# Side-chain requirements for a nanobody against a MerR family regulator

The target is a MerR family transcriptional regulator from Capnocytophaga, or possibly one domain of it: MEERISKEEIIRLYNIEVSFFNDLVSSGLIQTEVINNTTYLHYDQLSAFERFTNWHYDLEVNMAGLEIIHHLLEQIEALKR

The starting binder is a nanobody (VHH): EVQLVESGGGLVQAGGSLRLSCAASGFTFSLNLMDWYRQAPGKQRVVVASILETGIALYSNSVKGRFTISRDNAKNTVYLQMNSLKPEDTAVYYCAAYDIGASSADFDYWGQGTQVTVSS

Predicted complex (target, then binder):
């Protein structure tokens, strides 16, 4: 059984801007599913979503910064292989 | 299993300094991201500083210039040097560590927290 949470619930629970959620999806930083015209975030994406959200709202990192940090973290992990 | 243990909290007068430590164990590899969060009484937990494995650091505006995050990858330990402490810095401070990979799932680990109390 796969667990997921709707975009509407995420926006409500985390009190974030819809545009920020949309930016995370369009930038590829989080991945979503569309089922019956409803957008869902799978629970295995929640840790990443929360981290991006905390960086954005608490550390004031804009979308460009989030994309750069994410790319660099992935490059570091690839080099460790 | 991964365990994070914070230490270094305590009671300090305003204007004073404390240094927090977060020792990580149970890892076979350096974590690529480590954070300090704090939770003040009656408030939500917020991130105040982040440090990447490379040593690149980010700070919230409320602590920038006063707090310094650093890490010792050989010891799997992250530090938070807190200077010019204010009563509003009073909180339980938690370290968090993340195992961020190319896979679809990230993992996060949390310590139990250490209390910092700044008296006026």
């Amino acid at each position: 059984m796969e667990e997921r949470i709707s975009k509407e619930e995420i926006i409500r629970l985390y009190n974030i801007e819809v545009s920020f959620f949309n930016d995370l999806v369009s930038s590829g930083l989080i991945q979503t599913e569309v089922i019956n015209n409803t957008t869902y975030l799978h629970y295995d994406q929640l840790s990443a979503f929360e981290r991006f959200t905390n960086w954005h709202y608490d550390l004031e990192v804009n979308m460009a910064g989030l994309e750069i940090i994410h790319h660099l973290l992935e490059q570091i992990e690839a080099l460790k292989r | 299993e991964v365990q994070l243990v914070e230490s270094g909290g305590g009671l300090v007068q305003a204007g004073g300094s404390l240094r927090l430590s977060c020792a990580a164990s149970g890892f076979t590899f350096s974590l690529n991201l480590m954070d300090w969060y704090r939770q003040a009484p009656g408030k939500q937990r917020v991130v105040v500083a982040s440090i990447l494995e490379t040593g690149i650091a980010l700070y919230s505006n409320s602590v920038k210039g006063r707090f310094t995050i650093s890490r010792d990858n050989a010891k799997n330990t992250v530090y938070l040097q807190m200077n010019s402490l204010k009563p509003e810095d009073t909180a339980v401070y938690y370290c968090a560590a993340y195992d961020i990979g190319a896979s679809s799932a990230d993992f996060d680990y949390w310590g139990q927290g250490t209390q910092v109390t700044v008296s006026s």

The site is largely helical. The target's hydrophobic Trp55, Leu59, Ile69, Leu73 and Ile76 lie among charged residues, including Arg51, Asp58, Glu77 and Lys80. Numbering is sequential along each chain and follows no antibody scheme. All complexes described here are modeled, and the binding outcomes drawn from them are predictions.

## 1. Ser30 to Thr, Asn32 to Pro and Ala102 to Pro

Mutating binder Ser30 to Thr, Asn32 to Pro and Ala102 to Pro gives a predicted gain over the start, which has no reliable bound arrangement. In CDR1, Thr30 hydrogen-bonds through its backbone to target Lys80, and Pro32 rests against target Glu77. Pro102 in CDR3 makes no lasting contact. The prolines may stiffen their loops, although no mutation is isolated. This variant becomes the incumbent, the best design so far.

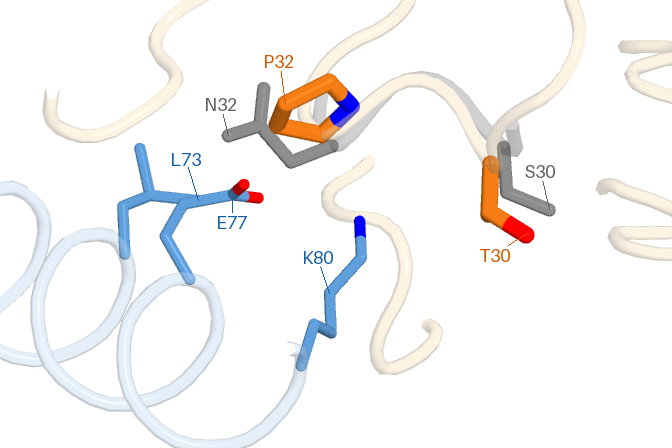
Binder Asn32 to Pro and Ser30 to Thr, with old side chains gray, new ones orange, and target Leu73, Glu77 and Lys80 blue. Throughout, dashed lines are the polar contacts of just the one model drawn; the text follows the consensus of the predictions, so the two can differ.

## 2. Glu53 to Trp

With binder Glu53 mutated to Trp, predicted binding is sharply reduced. This CDR2 glutamate lies against target Ile76 and forms a salt bridge with target Lys80, despite the nearby negative charge of target Glu77. Tryptophan yields no convincing complex, plausibly because it removes the bridge and adds bulk.

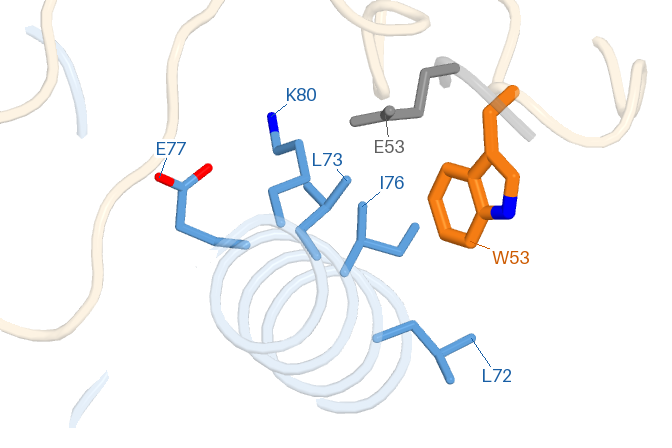
Binder Glu53 to Trp, beside target Ile76, Glu77 and Lys80.

## 3. Leu58 to Thr and Tyr59 to Phe

Changing binder Leu58 to Thr and Tyr59 to Phe produces a large predicted loss. In the incumbent, Leu58 sits against target Leu59, which Tyr59 only grazes. The variant cannot be placed reliably. A small, polar threonine may cover this hydrophobic spot poorly, but the missing tyrosine hydroxyl could also matter.

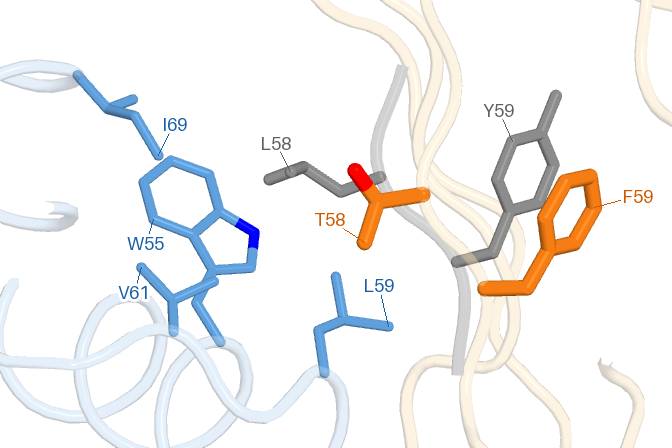
Binder Leu58 to Thr and Tyr59 to Phe, near target Trp55, Leu59 and Ile69.

## 4. Asp106 to Glu

The variant with Asp106 to Glu in CDR3 outperforms the incumbent in silico and replaces it. Both acids touch target Ala48 and form a salt bridge with target Arg51. Glutamate, one methylene longer, adds hydrogen bonds to target Ser47 and the Ala48 backbone, suggesting that reach matters. Binder Ser103 and Ser104 also gain hydrogen bonds.

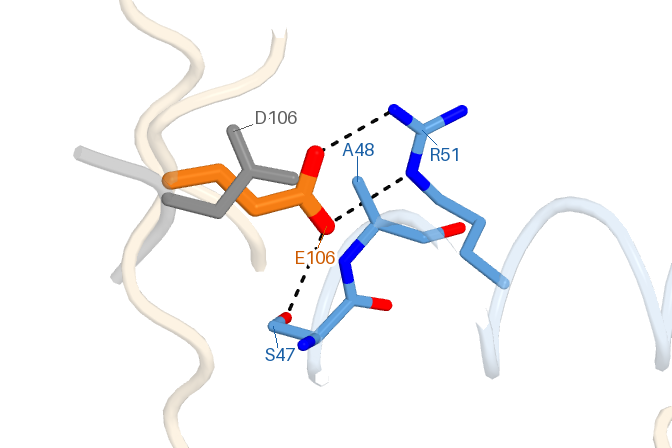
Binder Asp106 to Glu, with target Ser47, Ala48 and Arg51.

## 5. Asp35 to Glu and Leu58 to Ile

When binder Asp35 goes to Glu and Leu58 to Ile, predicted binding is improved, and both are carried forward. Glu35 hydrogen-bonds to target Trp55, which the shorter aspartate scarcely reaches. Ile58 keeps the contact with target Leu59 and adds target Ile69. Either could explain the gain, which survives the loss of binder Glu106's bond to the target Ala48 backbone.

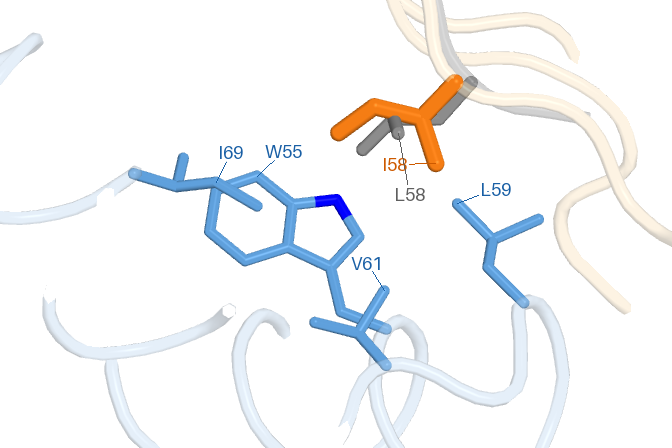
Binder Leu58 to Ile, among target Trp55, Leu59, Val61 and Ile69.

## 6. Thr30 to Phe, Pro32 to Trp and Ser50 to Trp

A binder carrying Thr30 to Phe, Pro32 to Trp and Ser50 to Trp underperforms badly in silico. The incumbent bonds to target Lys80 through the Thr30 backbone and to target Trp55 through Ser50, whereas the variant finds no dependable fit. Crowding by the aromatic rings is a plausible cause.

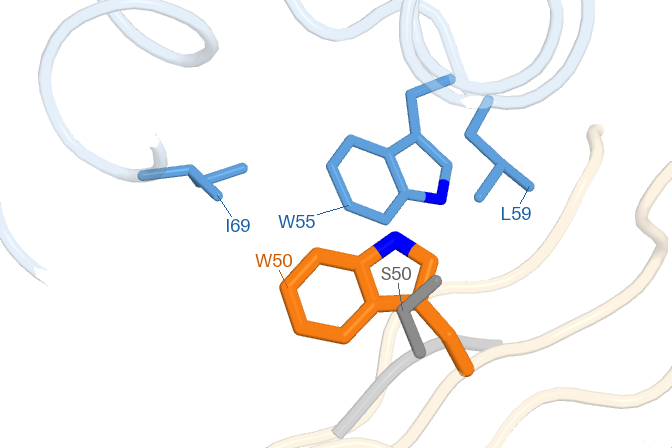
Binder Ser50 to Trp, near target Trp55, Leu59 and Ile69.

## 7. Pro32 to Thr and Asp108 to Asn

Binder Pro32 to Thr with Asp108 to Asn brings a large predicted loss. Pro32 only brushes target Leu73, Ile76 and Lys80, and Asp108 sits near the like-charged target Glu50. These contacts do not explain why the variant lacks a well-defined complex, though proline may help shape CDR1.

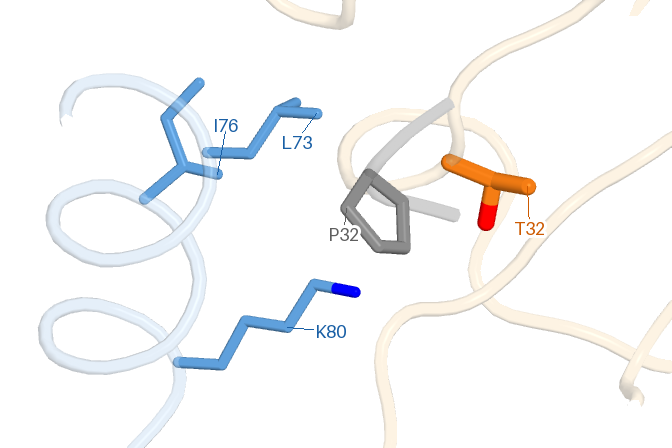
Binder Pro32 to Thr, with target Leu73, Ile76 and Lys80.

## 8. Thr30 to Ser and Glu35 to Asp

Reverting binder Thr30 to Ser and Glu35 to Asp reduces predicted binding. Ser30 preserves the backbone bond to target Lys80, while Asp35 loses the hydrogen bond to target Trp55. The shorter acid is thus the likelier cause, although it is not tested alone.

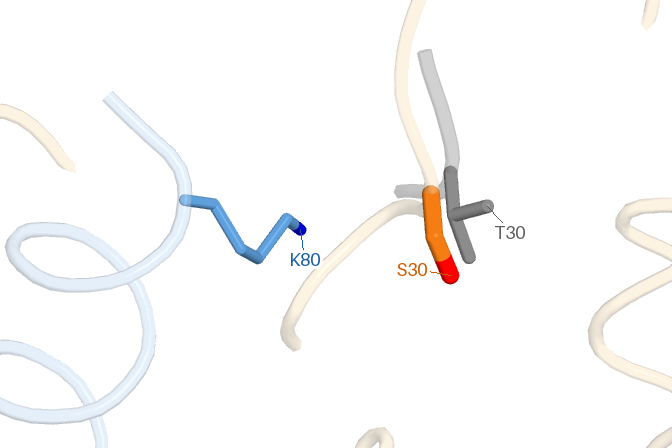
Binder Thr30 to Ser, beside target Lys80.

## 9. Glu53 to Ile and Glu106 to Asp

For binder Glu53 to Ile with Glu106 to Asp, the predicted loss is large. Ile53 still meets target Ile76 but cannot form the salt bridge with target Lys80. Asp106 retains its bridge to target Arg51 but gives up target Ser47 and Ala48. Both changes probably contribute, in keeping with variants 2 and 4.

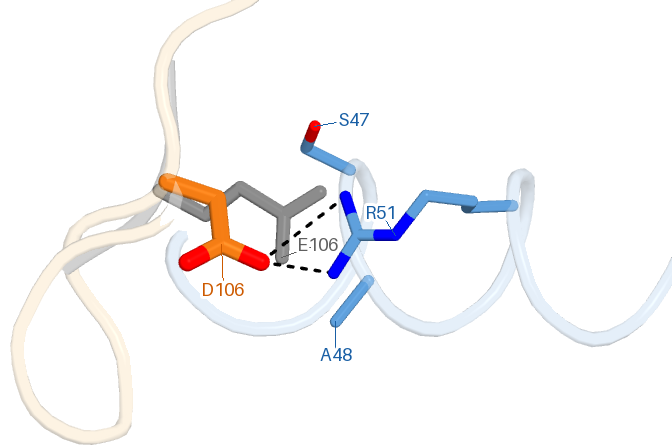
Binder Glu106 to Asp, with target Ser47, Ala48 and Arg51.

## 10. Leu31 to Lys

Mutating binder Leu31 to Lys leaves predicted binding essentially unchanged, and the incumbent stays. Neither side chain holds a persistent contact with the target, which may explain why a charge is tolerated here.

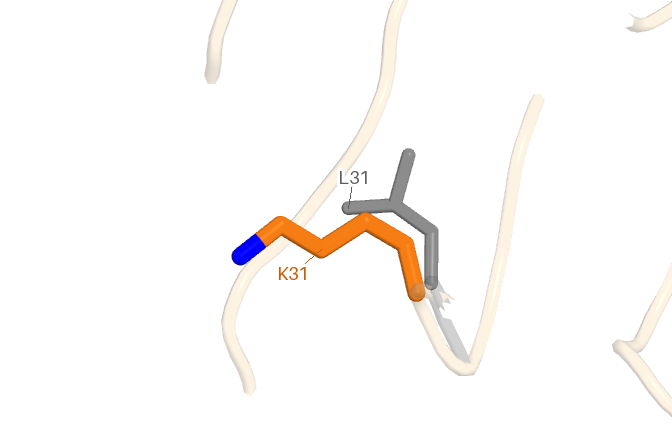
Binder Leu31 to Lys, with no target residue near enough to draw.

## 11. Pro102 to Tyr and Asp108 to His

The CDR3 mutations Pro102 to Tyr and Asp108 to His roughly match the incumbent in silico and are not adopted. Tyr102 keeps proline's contact with target Glu77 and adds target Ala78 and Arg81. His108 removes a negative charge near target Glu50 and hydrogen-bonds to target Ser47. The contacts alone do not explain why no gain follows.

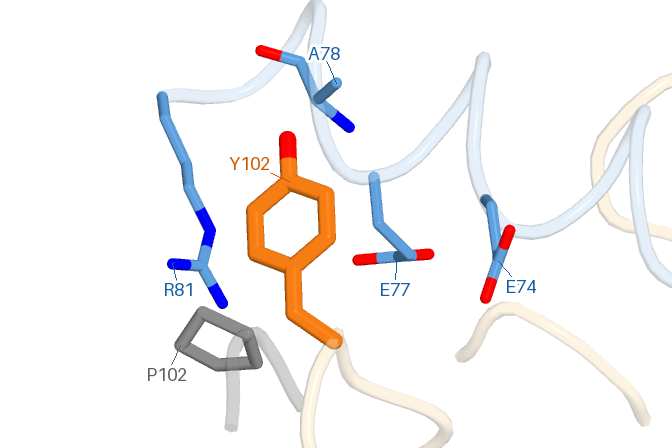
Binder Pro102 to Tyr, alongside target Glu77, Ala78 and Arg81.

## 12. Ile100 to Lys

With Ile100 to Lys, the binder underperforms in silico. Isoleucine lies against target Leu73, whereas lysine contacts target Glu77. Losing the hydrophobic contact apparently outweighs the new bonds from binder Asp108 to target Ser47 and Arg51.

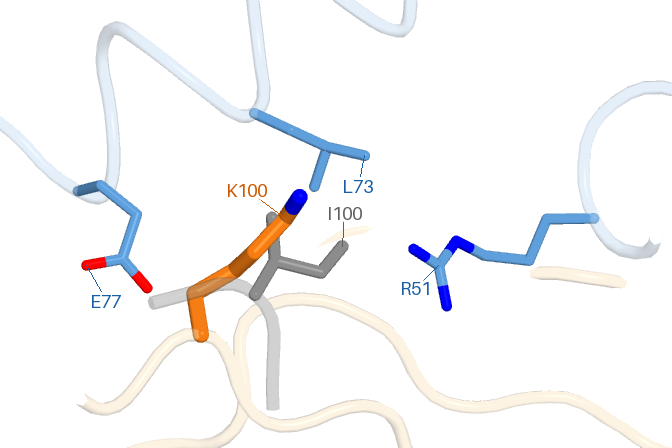
Binder Ile100 to Lys, with target Arg51, Leu73 and Glu77.

## 13. Leu52 to Gly, Thr54 to Ile and Gly101 to Lys

Together, binder Leu52 to Gly, Thr54 to Ile and Gly101 to Lys greatly reduce predicted binding. In the incumbent, Leu52 covers target Leu72 and Leu73, Thr54 meets target Ile76, and Gly101 skims target Glu77. No credible complex emerges for the variant. Removing the leucine side chain may leave a gap, but the effects cannot be separated.

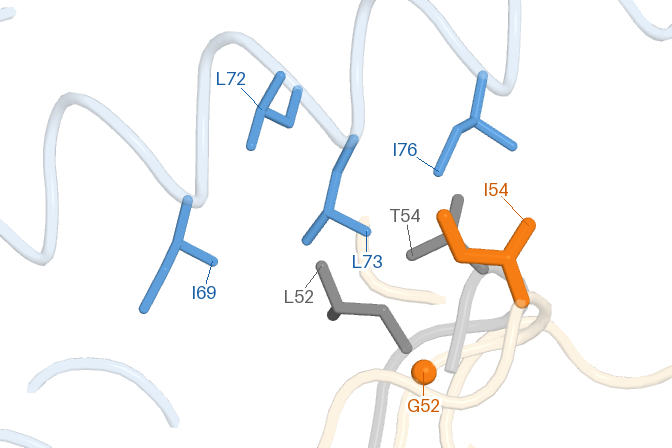
Binder Leu52 to Gly and Thr54 to Ile, near target Leu72, Leu73 and Ile76.

## 14. Leu52 to Phe and Thr54 to Ile

Pairing binder Leu52 to Phe with Thr54 to Ile causes a large predicted loss. Phe52 keeps target Leu73 and exchanges target Leu72 for Ile69, while Ile54 loses threonine's contact with target Ile76. Because variant 13 also contains Ile54, neither loss can be assigned to position 52 alone.

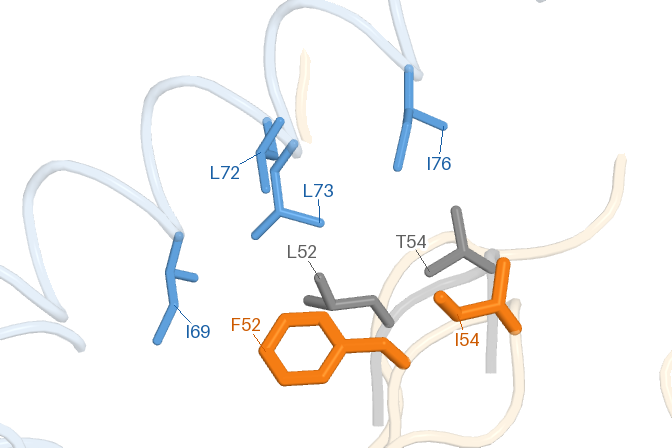
Binder Leu52 to Phe and Thr54 to Ile, near target Ile69, Leu73 and Ile76.

## 15. Glu35 to Ile, Tyr59 to Phe and Pro102 to Tyr

The binder with Glu35 to Ile, Tyr59 to Phe and Pro102 to Tyr falls far below the incumbent in silico. Ile35 touches target Arg51 and Trp55, but the hydrogen bond to Trp55 disappears, as does that from binder Tyr37 to target Asn54. These polar losses may be responsible. However, Tyr102 also loses contact with target Glu77, and Phe59, though still only grazing target Leu59, is shared with variant 3.

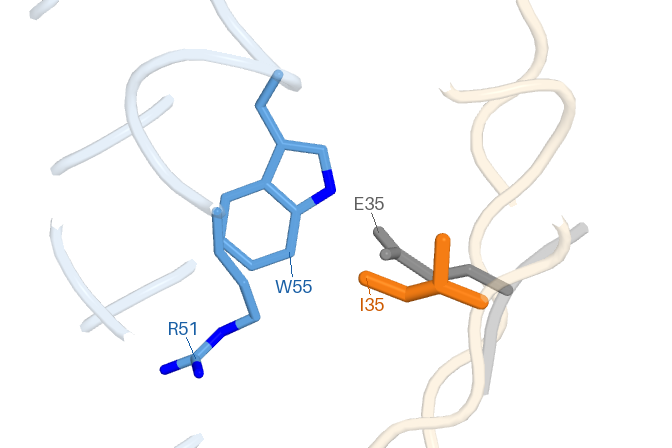
Binder Glu35 to Ile, beside target Arg51 and Trp55.

## 16. Ala105 to Pro and Phe107 to Thr

In CDR3, Ala105 to Pro and Phe107 to Thr yield a predicted gain, and both are kept. Neither original residue engages the target steadily. Pro105 now rests on target Asp44, Thr107 lightly touches target Ser47, and binder Glu106 adds packing against target Arg51. The pair may settle the loop into a more suitable shape.

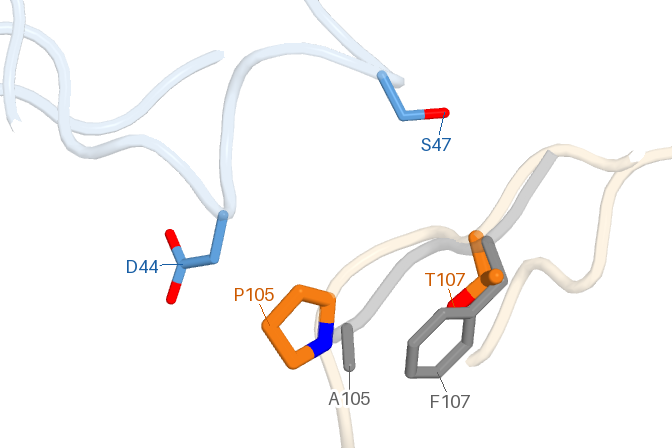
Binder Ala105 to Pro and Phe107 to Thr, with target Asp44 and Ser47.

## What the target asks of a binder

Variant 16 is the best overall, with a confidently modeled interface and a large predicted gain over the start. It carries the new residues Thr30, Pro32, Glu35, Ile58, Pro102, Pro105, Glu106 and Thr107: EVQLVESGGGLVQAGGSLRLSCAASGFTFTLPLMEWYRQAPGKQRVVVASILETGIAIYSNSVKGRFTISRDNAKNTVYLQMNSLKPEDTAVYYCAAYDIGPSSPETDYWGQGTQVTVSS

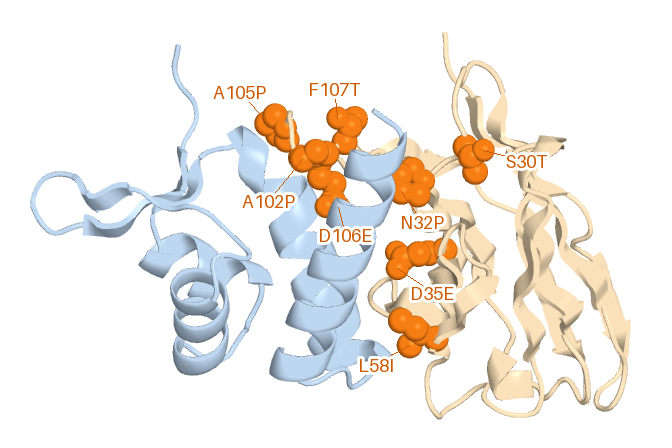
The final complex, with the target pale blue, the binder pale orange and side chains that differ from the start as orange spheres.

The predictions favor well-placed glutamates: binder Glu53 for target Lys80, Glu106 for target Arg51 and Ser47, and Glu35 for target Trp55. At position 106, and probably 35, the longer acid is preferred.

They also favor designs with aliphatic side chains facing the hydrophobic surface, with binder Leu52 on target Ile69 and Leu73, and binder Ile58 on target Trp55 and Leu59. Framework Tyr37, Val46, Val47 and Asn61 engage target Asn54, Asp58, Leu59 and Glu60, although no variant tests them. Loop prolines accompany gains but are never isolated.

On the binder, the predictions argue against hydrophobic replacements for Glu53 and against lysine at 100. Less certainly, they disfavor large aromatics at 30, 32 and 50, threonine at 32 or 58, isoleucine at 35 or 54, and phenylalanine at 59.